# Designing a minibinder for an Eggerthella leucine-rich repeat protein

Let's begin with a phenylalanine. It lies in a surface loop of our target, a leucine-rich repeat domain-containing protein from Eggerthella, and our 63-residue minibinder gathers aromatic side chains around it.

Here is the target: MKKSVLDSSINWEFNQFDGTLRISGTGKMPRFTQNKESGGFDDNPWNPIKNEIATLIVDEGVVSVSGAAFWKCKNLTRAIMPHVLHIHAGAFYECSALEEVAVEEIVTVGEGAFENCSSLRRIAPELSPSAKRKIESLVFVDECAFSGCESLDSVTFSNLKAIGRGAFYRCSSLQSVSCERLSSIAEHAFRECSSLSECRVCNGCVIAEGAFSKSALSSPTKFID

And the starting binder: MEPLYFLFQNAKDKSKYPVYILYEDGTYVEAPAIKEDYGDYAIITIQGRKFVKRKYEDIEELN

Predicted starting complex, target first:
């Protein structure tokens, strides 16, 4: 049964038999607020079933995933959201079983949006194993956005402009990064990327303190084209 | 337009952050910001305007 999100034009529906949460409608997902007494997000309508969600589908028309919307959804394995433009702060914080994310039109990834998604290995326009992993739309990756994504082995964000502090902190399986328009790398952005052997960035990229500390790579290869 | 704000710490001056302000038409600008960190939250000043940033929440302007 389809239900409105906080009386907005965004709706949700959960299939209890296969664990699929479907978000539909048009516009921005409403903001959820933190309940400081419980440390939770009380007005998140799927919070009572968050541990039953295995697959997230965000339909075309829905342009954002709100902050903490899927905070600690421990059994979520796939998120299919090719038309989402903005993933807000903490949206998938500690989704430790999340393996694959389909995004194509994504523009921004907020603070800690995928922090400690330790099983996340694939970010691509399609979930097909042979599909390209190139994401052309992403412009900003905020602080700690992929911190602790220990299974992520490569990223190609061809139009990425800047990344925040610790954005890939402890991405210990990350072997290569191709962000040829990237011109600002904040403090500790690739700290403890212990497998990182290739990083391609803009020729004039400003690299902050500790960006590659404890990584296999002391500095990136600049893009010459 | 209702912008989105992205804070990136200055490599040489940790007390100052460049802010990228992203507009709905996809354009963005860079502006200086001052961050005052109080642990559970920070106050961000961008061109005289004050914002609050809490961990794992989007930035919000103080009125």
């Amino acid at each position: 049964m389809k239900k409105s999100v906080l009386d907005s034009s965004i709706n949700w529906e959960f299939n209890q038999f296969d664990g699929t949460l479907r978000i539909s409608g048009t516009g921005k997902m409403p903001r959820f607020t933190q309940n400081k007494e419980s440390g939770g997000f009380d007005d998140n309508p799927w919070n009572p079933i968050k541990n039953e969600i295995a697959t997230l589908i965000v339909d075309e028309g829905v342009v954002s995933v709100s902050g903490a919307a899927f905070w600690k959804c421990k059994n979520l394995t796939r998120a299919i959201m090719p038309h989402v433009l903005h993933i807000h702060a903490g949206a998938f914080y500690e989704c430790s079983a999340l393996e694959e994310v389909a995004v194509e039109e994504i523009v921004t990834v907020g603070e800690g949006a995928f922090e400690n998604c330790s099983s996340l290995r694939r970010i691509a326009p399609e979930l097909s194993p042979s599909a390209k992993r190139k994401i052309e739309s992403l412009v900003f990756v905020d602080e700690c956005a992929f911190s602790g994504c220990e299974s992520l082995d490569s990223v190609t964000f061809s139009n990425l402009k800047a990344i925040g502090r610790g954005a890939f902190y402890r991405c210990s399986s990350l072997q290569s990064v191709s962000c040829e328009r990237l011109s600002s790398i904040a403090e500790h952005a690739f700290r403890e990327c212990s497998s990182l052997s290739e990083c391609r960035v803009c020729n004039g990229c400003v690299i902050a303190e500790g960006a590659f500390s404890k990584s296999a790579l002391s500095s990136p290869t600049k893009f010459i084209d | 337009m209702e912008p989105l704000y992205f804070l990136f710490q200055n490599a040489k001056d940790k007390s100052k952050y460049p802010v990228y302000i992203l507009y709905e038409d996809g354009t963005y600008v860079e502006a200086p910001a001052i961050k005052e960190d109080y642990g559970d939250y920070a106050i961000i000043t961008i061109q005289g305007r004050k914002f609050v940033k809490r961990k794992y929440e989007d930035i919000e302007e103080l009125n």

That phenylalanine is target F140, met by binder F6, F8, Y20, L22 and Y28. Every structure and outcome here is computed, and none is measured in a lab. Each variant changes the best design so far and is compared with it.

## 1. Q9→E + A11→P + R54→K + E57→R

Binder Q9 grazes target R165 and E187, A11 rests on target A208, R54 brushes target E111, and E57 forms a salt bridge with target R31. The prediction: a better binder, so we keep these changes.

P11 now also reaches target V206, while K54 still brushes E111. Added hydrophobic contact may outweigh the like charges, E9 near target E187 and R57 near R31, but we can't assign credit.

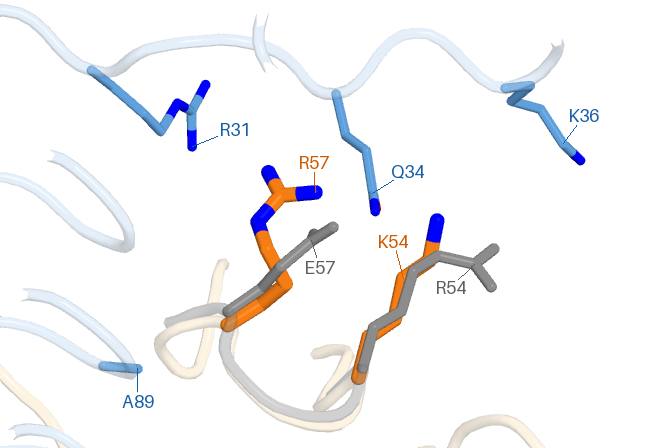
E57→R and R54→K near target R31, Q34, K36 and A89, with old side chains gray, new ones orange and target residues blue. The close-ups each come from a single predicted structure, whose polar contacts are dashed; some don't hold up in repeat predictions, and the text doesn't count them.

## 2. E2→W + R57→Y

Binder E2 grazes target K28, and R57 sits near target R31. Against the best design so far, this variant ranks far lower for predicted binding.

It has no reliable placement. Removing a like charge might seem helpful, so the old contacts don't explain this.

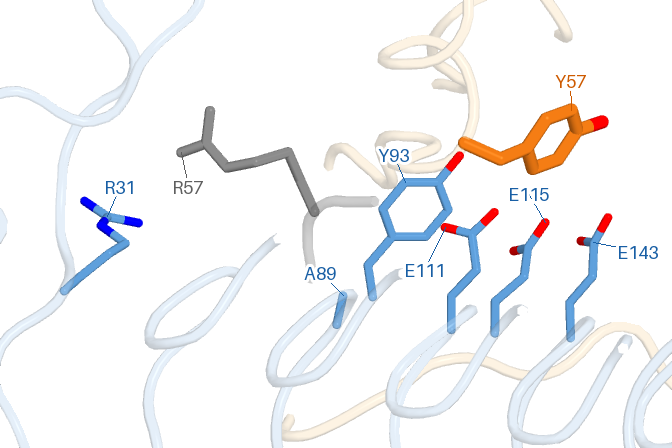
R57→Y, overlaid on the earlier pose, with target R31, Y93, E111 and E115.

## 3. P11→N + Y28→F

Binder P11 lies against target V206 and A208, and Y28 against target V139, F140 and K161. For this target, the variant is predicted to be a much worse binder.

No dependable pose emerges. Polar asparagine may suit that hydrophobic patch poorly, or the tyrosine hydroxyl may matter.

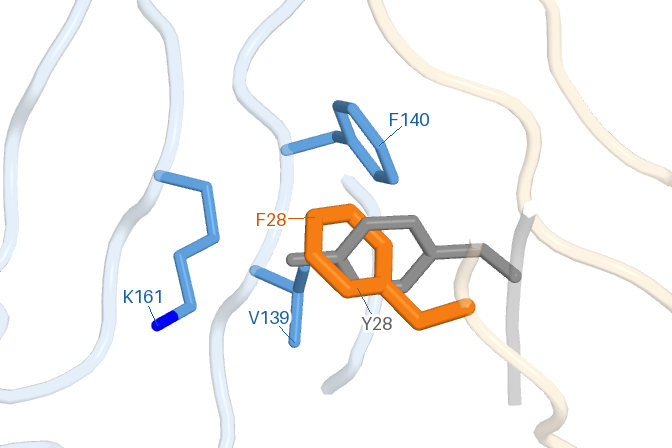
Y28→F beside target V139, F140 and K161.

## 4. N10→D + L62→I

Neither binder loop residue touches the target steadily. The prediction: a better binder, and both changes carry forward.

The new residues make no steady contact either, so the interface offers no explanation.

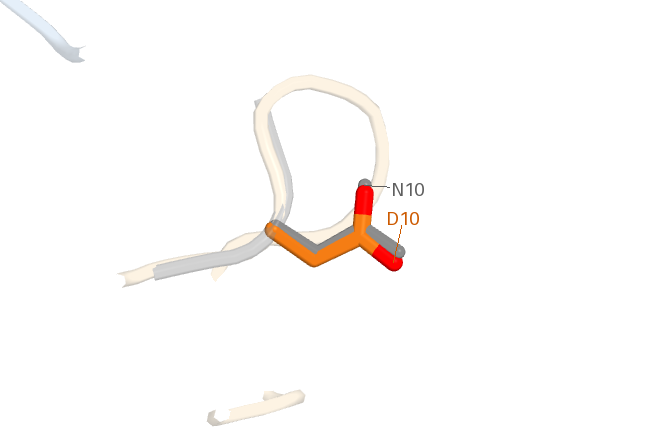
N10→D, with no target residue close enough to draw.

## 5. E9→K + Y28→I + R57→K + E60→K

In the current model, binder E9 pairs with target R165, though still near E187. Y28 covers the target's F140 patch, R57 leans on target F41, and E60 pairs with target R31. Compared with the best design so far, the variant ranks far lower for predicted binding.

Its position is unresolved. Plausibly, reversing charges opposite target arginines turns attraction into repulsion, though an aromatic ring is lost too.

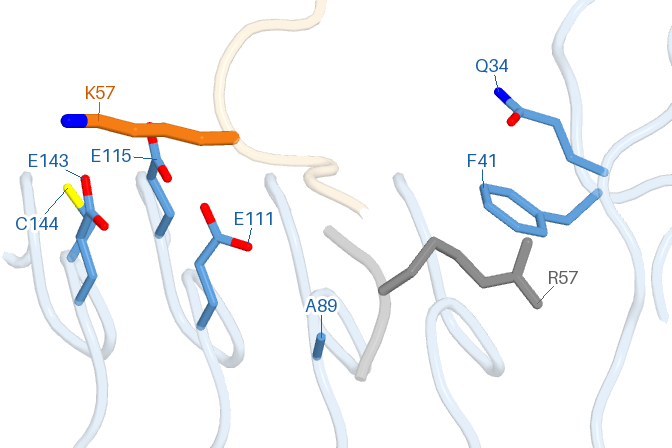
R57→K, overlaid on the earlier pose, with target Q34, F41, E111 and E115.

## 6. F8→M + Y28→M + K55→H + Y56→M

Binder F8 and Y28 share target F140, and K55 brushes target E111. Binder Y56 nestles among target W71, Y93, G112 and E115, hydrogen bonding to E115 and, through backbone, to E111. We expect this variant to bind much worse.

No convincing complex forms. Flexible methionine probably replaces flat rings poorly, and it lacks tyrosine's hydroxyl.

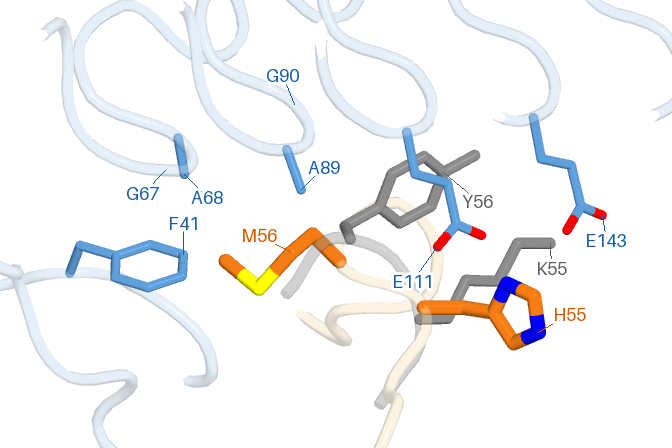
Y56→M and K55→H near target F41, A89, G90 and E111.

## 7. E2→I + L7→F + P11→L + R57→K

Binder E2 and L7 only skim target K28 and D142, respectively. P11 meets target V206 and A208, and R57 meets target F41. The prediction: a far worse binder.

The pose is uncertain. Leucine is hydrophobic too, so perhaps proline's rigidity matters, but any of these changes could be responsible.

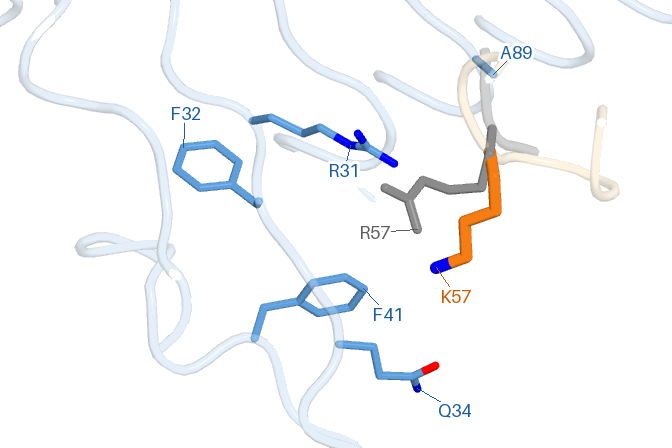
R57→K near target R31, F32, Q34 and F41.

## 8. Q47→N + D58→E

Binder Q47 has no steady partner. D58 rests against target H88 and hydrogen bonds to it and to the backbone of target A89. Set against the best design so far, this variant ranks far lower for predicted binding.

N47 also lacks a partner, and E58 keeps H88 but loses the A89 bond. The extra methylene likely misplaces the carboxylate, although we haven't tested that change alone.

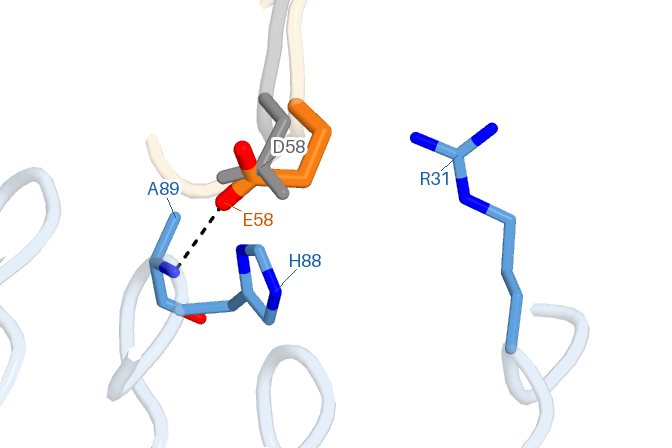
D58→E beside target R31, H88 and A89.

## 9. P18→T + G39→P

Neither binder residue contacts the target consistently. This variant is predicted to be a better binder, and it becomes the best design so far.

T18 and P39 make no steady contact either. Elsewhere, binder E24 regains a starting salt bridge with target K28, while E60 loses its packing against target R31 but keeps the charge pair. The effect may be indirect, perhaps through proline stiffening a loop.

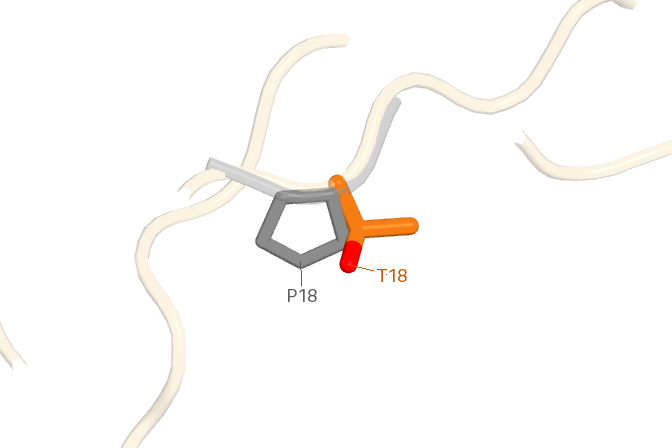
P18→T, with no target residue within drawing range.

## 10. F8→W + Y28→M + Y56→D + R57→F

Binder F8 spans target F140, A162, I163 and G164, Y28 touches target V139 and F140, and Y56 adjoins target W71. Binder R57 now lies against target Q34 and hydrogen bonds to the backbone of target F32. The prediction: a much worse binder.

No trustworthy pose appears. Tryptophan may crowd its site, and aspartate would bring negative charge near target E111 and E115.

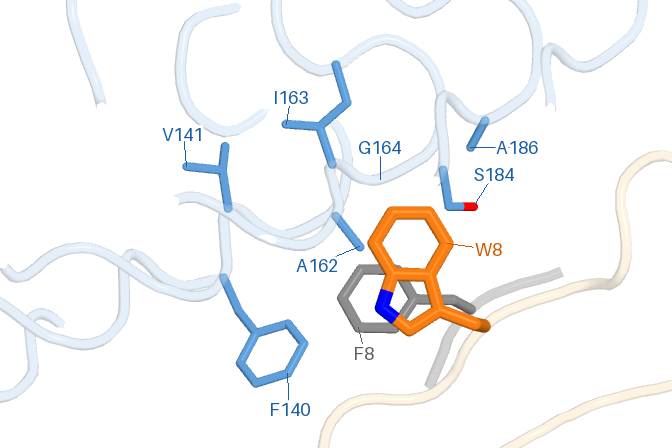
F8→W among target F140, A162, I163 and G164.

## 11. F6→V + Y20→I + Y28→D + Y56→E

Binder F6 touches target T108, F140 and D142, and Y20 touches target F140 and K161. Y28 shares that patch, while Y56 lies by target W71 and Y93. Beside the best design so far, the variant ranks far lower for predicted binding.

It can't be placed with confidence. Stripping rings from both patches probably removes too much buried surface.

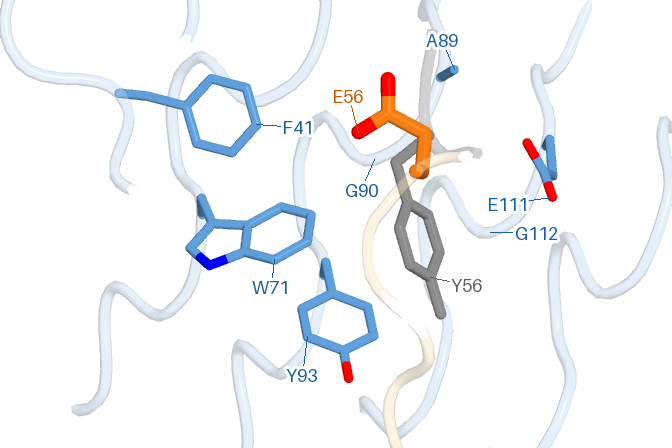
Y56→E, overlaid on the earlier pose, with target W71, Y93, E111 and G112.

## 12. Y28→G + E60→L

Binder Y28 covers target V139 and F140, and E60 pairs with target R31. The variant is expected to bind this target much worse.

Its docking is unclear. Glycine offers no side chain and may loosen the strand, while leucine cannot form a salt bridge.

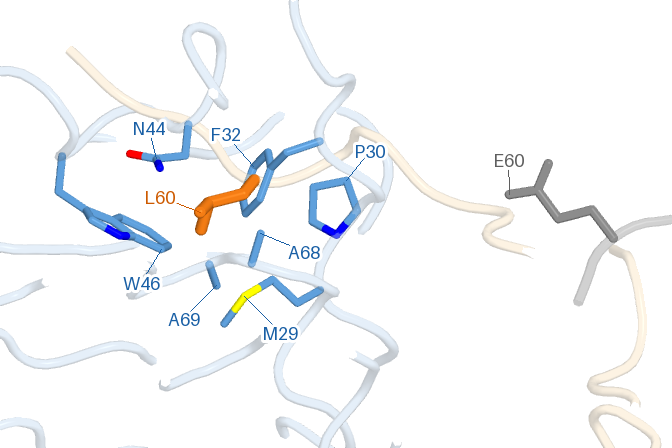
E60→L, overlaid on the earlier pose, near target M29, P30, F32 and W46.

## 13. F8→Y + Y56→H + D58→N + E60→Y

These binder residues meet target F140, W71, H88 and R31, respectively. The prediction: a far worse binder.

We get no reliable pose. Rings remain at 8 and 56, so aromatic character alone may not suffice, but losing the acids could also explain it.

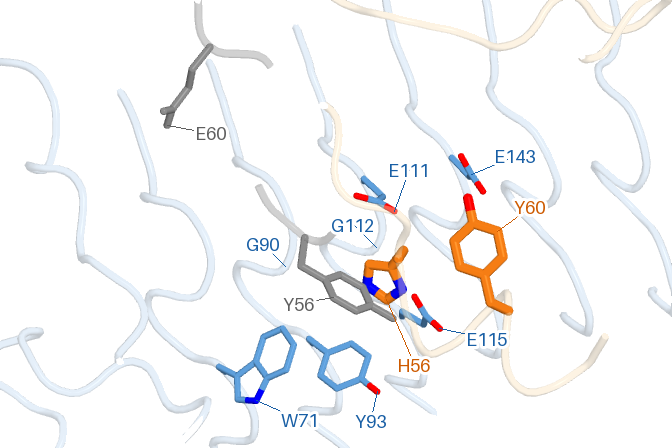
Y56→H and E60→Y, overlaid on the earlier pose, with target W71, Y93, E111 and E115.

## 14. K53→Y + Y56→E

Binder K53 forms a salt bridge with target E111, which Y56 also hydrogen bonds. Relative to the best design so far, the variant ranks far lower for predicted binding.

Neither replacement holds a steady contact, and the binder shifts. Its R57 picks up target E111 and its L22 reaches target V107, but D58 leaves target H88 and F6 leaves target D142. That acidic stretch of target plausibly disfavors trading a lysine and a ring for a ring and an acid.

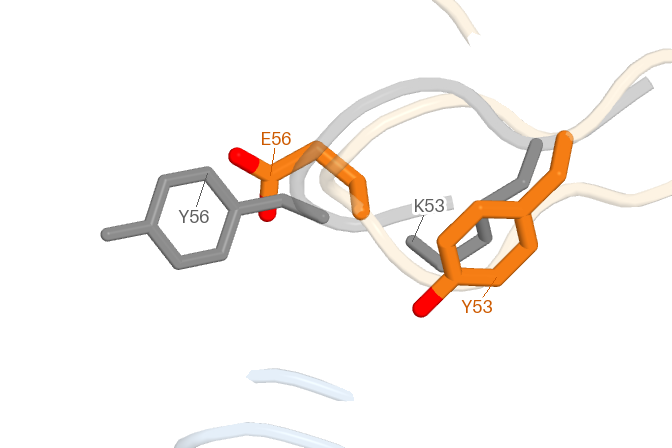
Y56→E and K53→Y, with the old binder overlaid on the new pose and no target residue close enough to draw.

## 15. Y28→F + Y56→T

Binder Y28 rests on target V139 and F140, and Y56 against target W71 and Y93. We predict a much worse binder.

F28 keeps its neighbors and adds target K161, whereas T56 loses steady contact. The pose moves, making new salt bridges to target E115 and E143 but losing contacts including binder L4 with target H88. This points toward position 56, where threonine is probably too short.

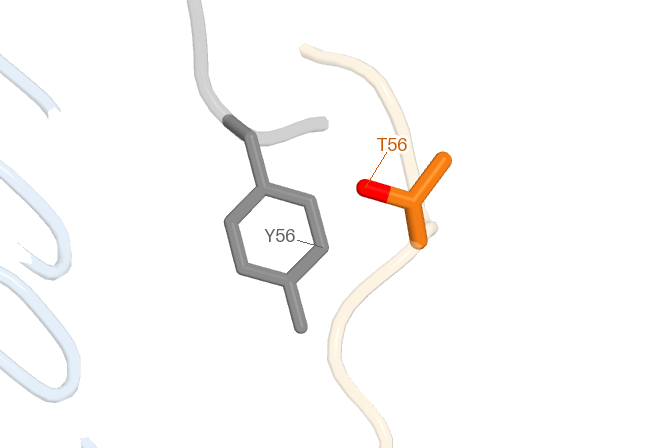
Y56→T, with the old binder overlaid on the new pose and no target residue near enough to draw.

## The best design and what the target wants

Variant 9 is our best, with a confidently modelled interface and far better predicted binding than the start. It carries Q9→E + N10→D + A11→P + P18→T + G39→P + R54→K + E57→R + L62→I.

Its sequence: MEPLYFLFEDPKDKSKYTVYILYEDGTYVEAPAIKEDYPDYAIITIQGRKFVKKKYRDIEEIN

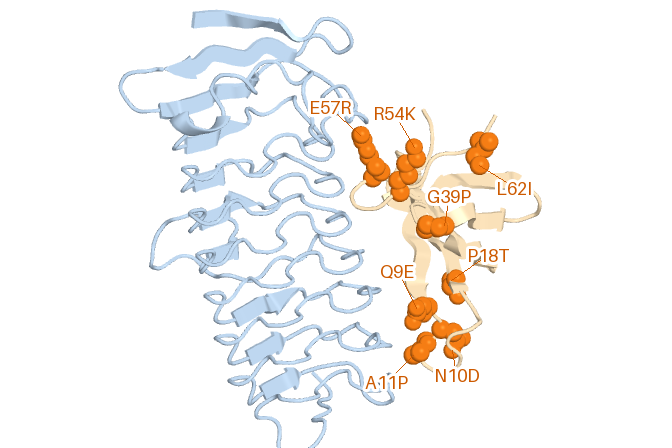
The whole final complex, with the target pale blue, the binder pale orange and side chains that differ from the start as orange spheres.

So what do the predictions favor? Since changes always came in groups, each preference is an inference.

They favor aromatic rings around target F140, from binder F6, F8, Y20 and Y28, and a tyrosine at binder 56, packing by target W71 and Y93 while hydrogen bonding to target E115. Every variant altering those positions is predicted to bind far worse.

Around these anchors, they favor a short acid at binder 58 for target H88 and A89, and proline at binder 11 for target V206 and A208. Binder K14, E24, K53 and E60 supply opposite charges for target E187, K28, E111 and R31, respectively. Arginine at binder 57 appears acceptable despite nearby target R31.

Avoid removing the rings, putting acid at binder 56, lengthening D58 or breaking the salt bridges. The predicted gains come from variants that leave the anchors intact and adjust the edges or positions away from the target.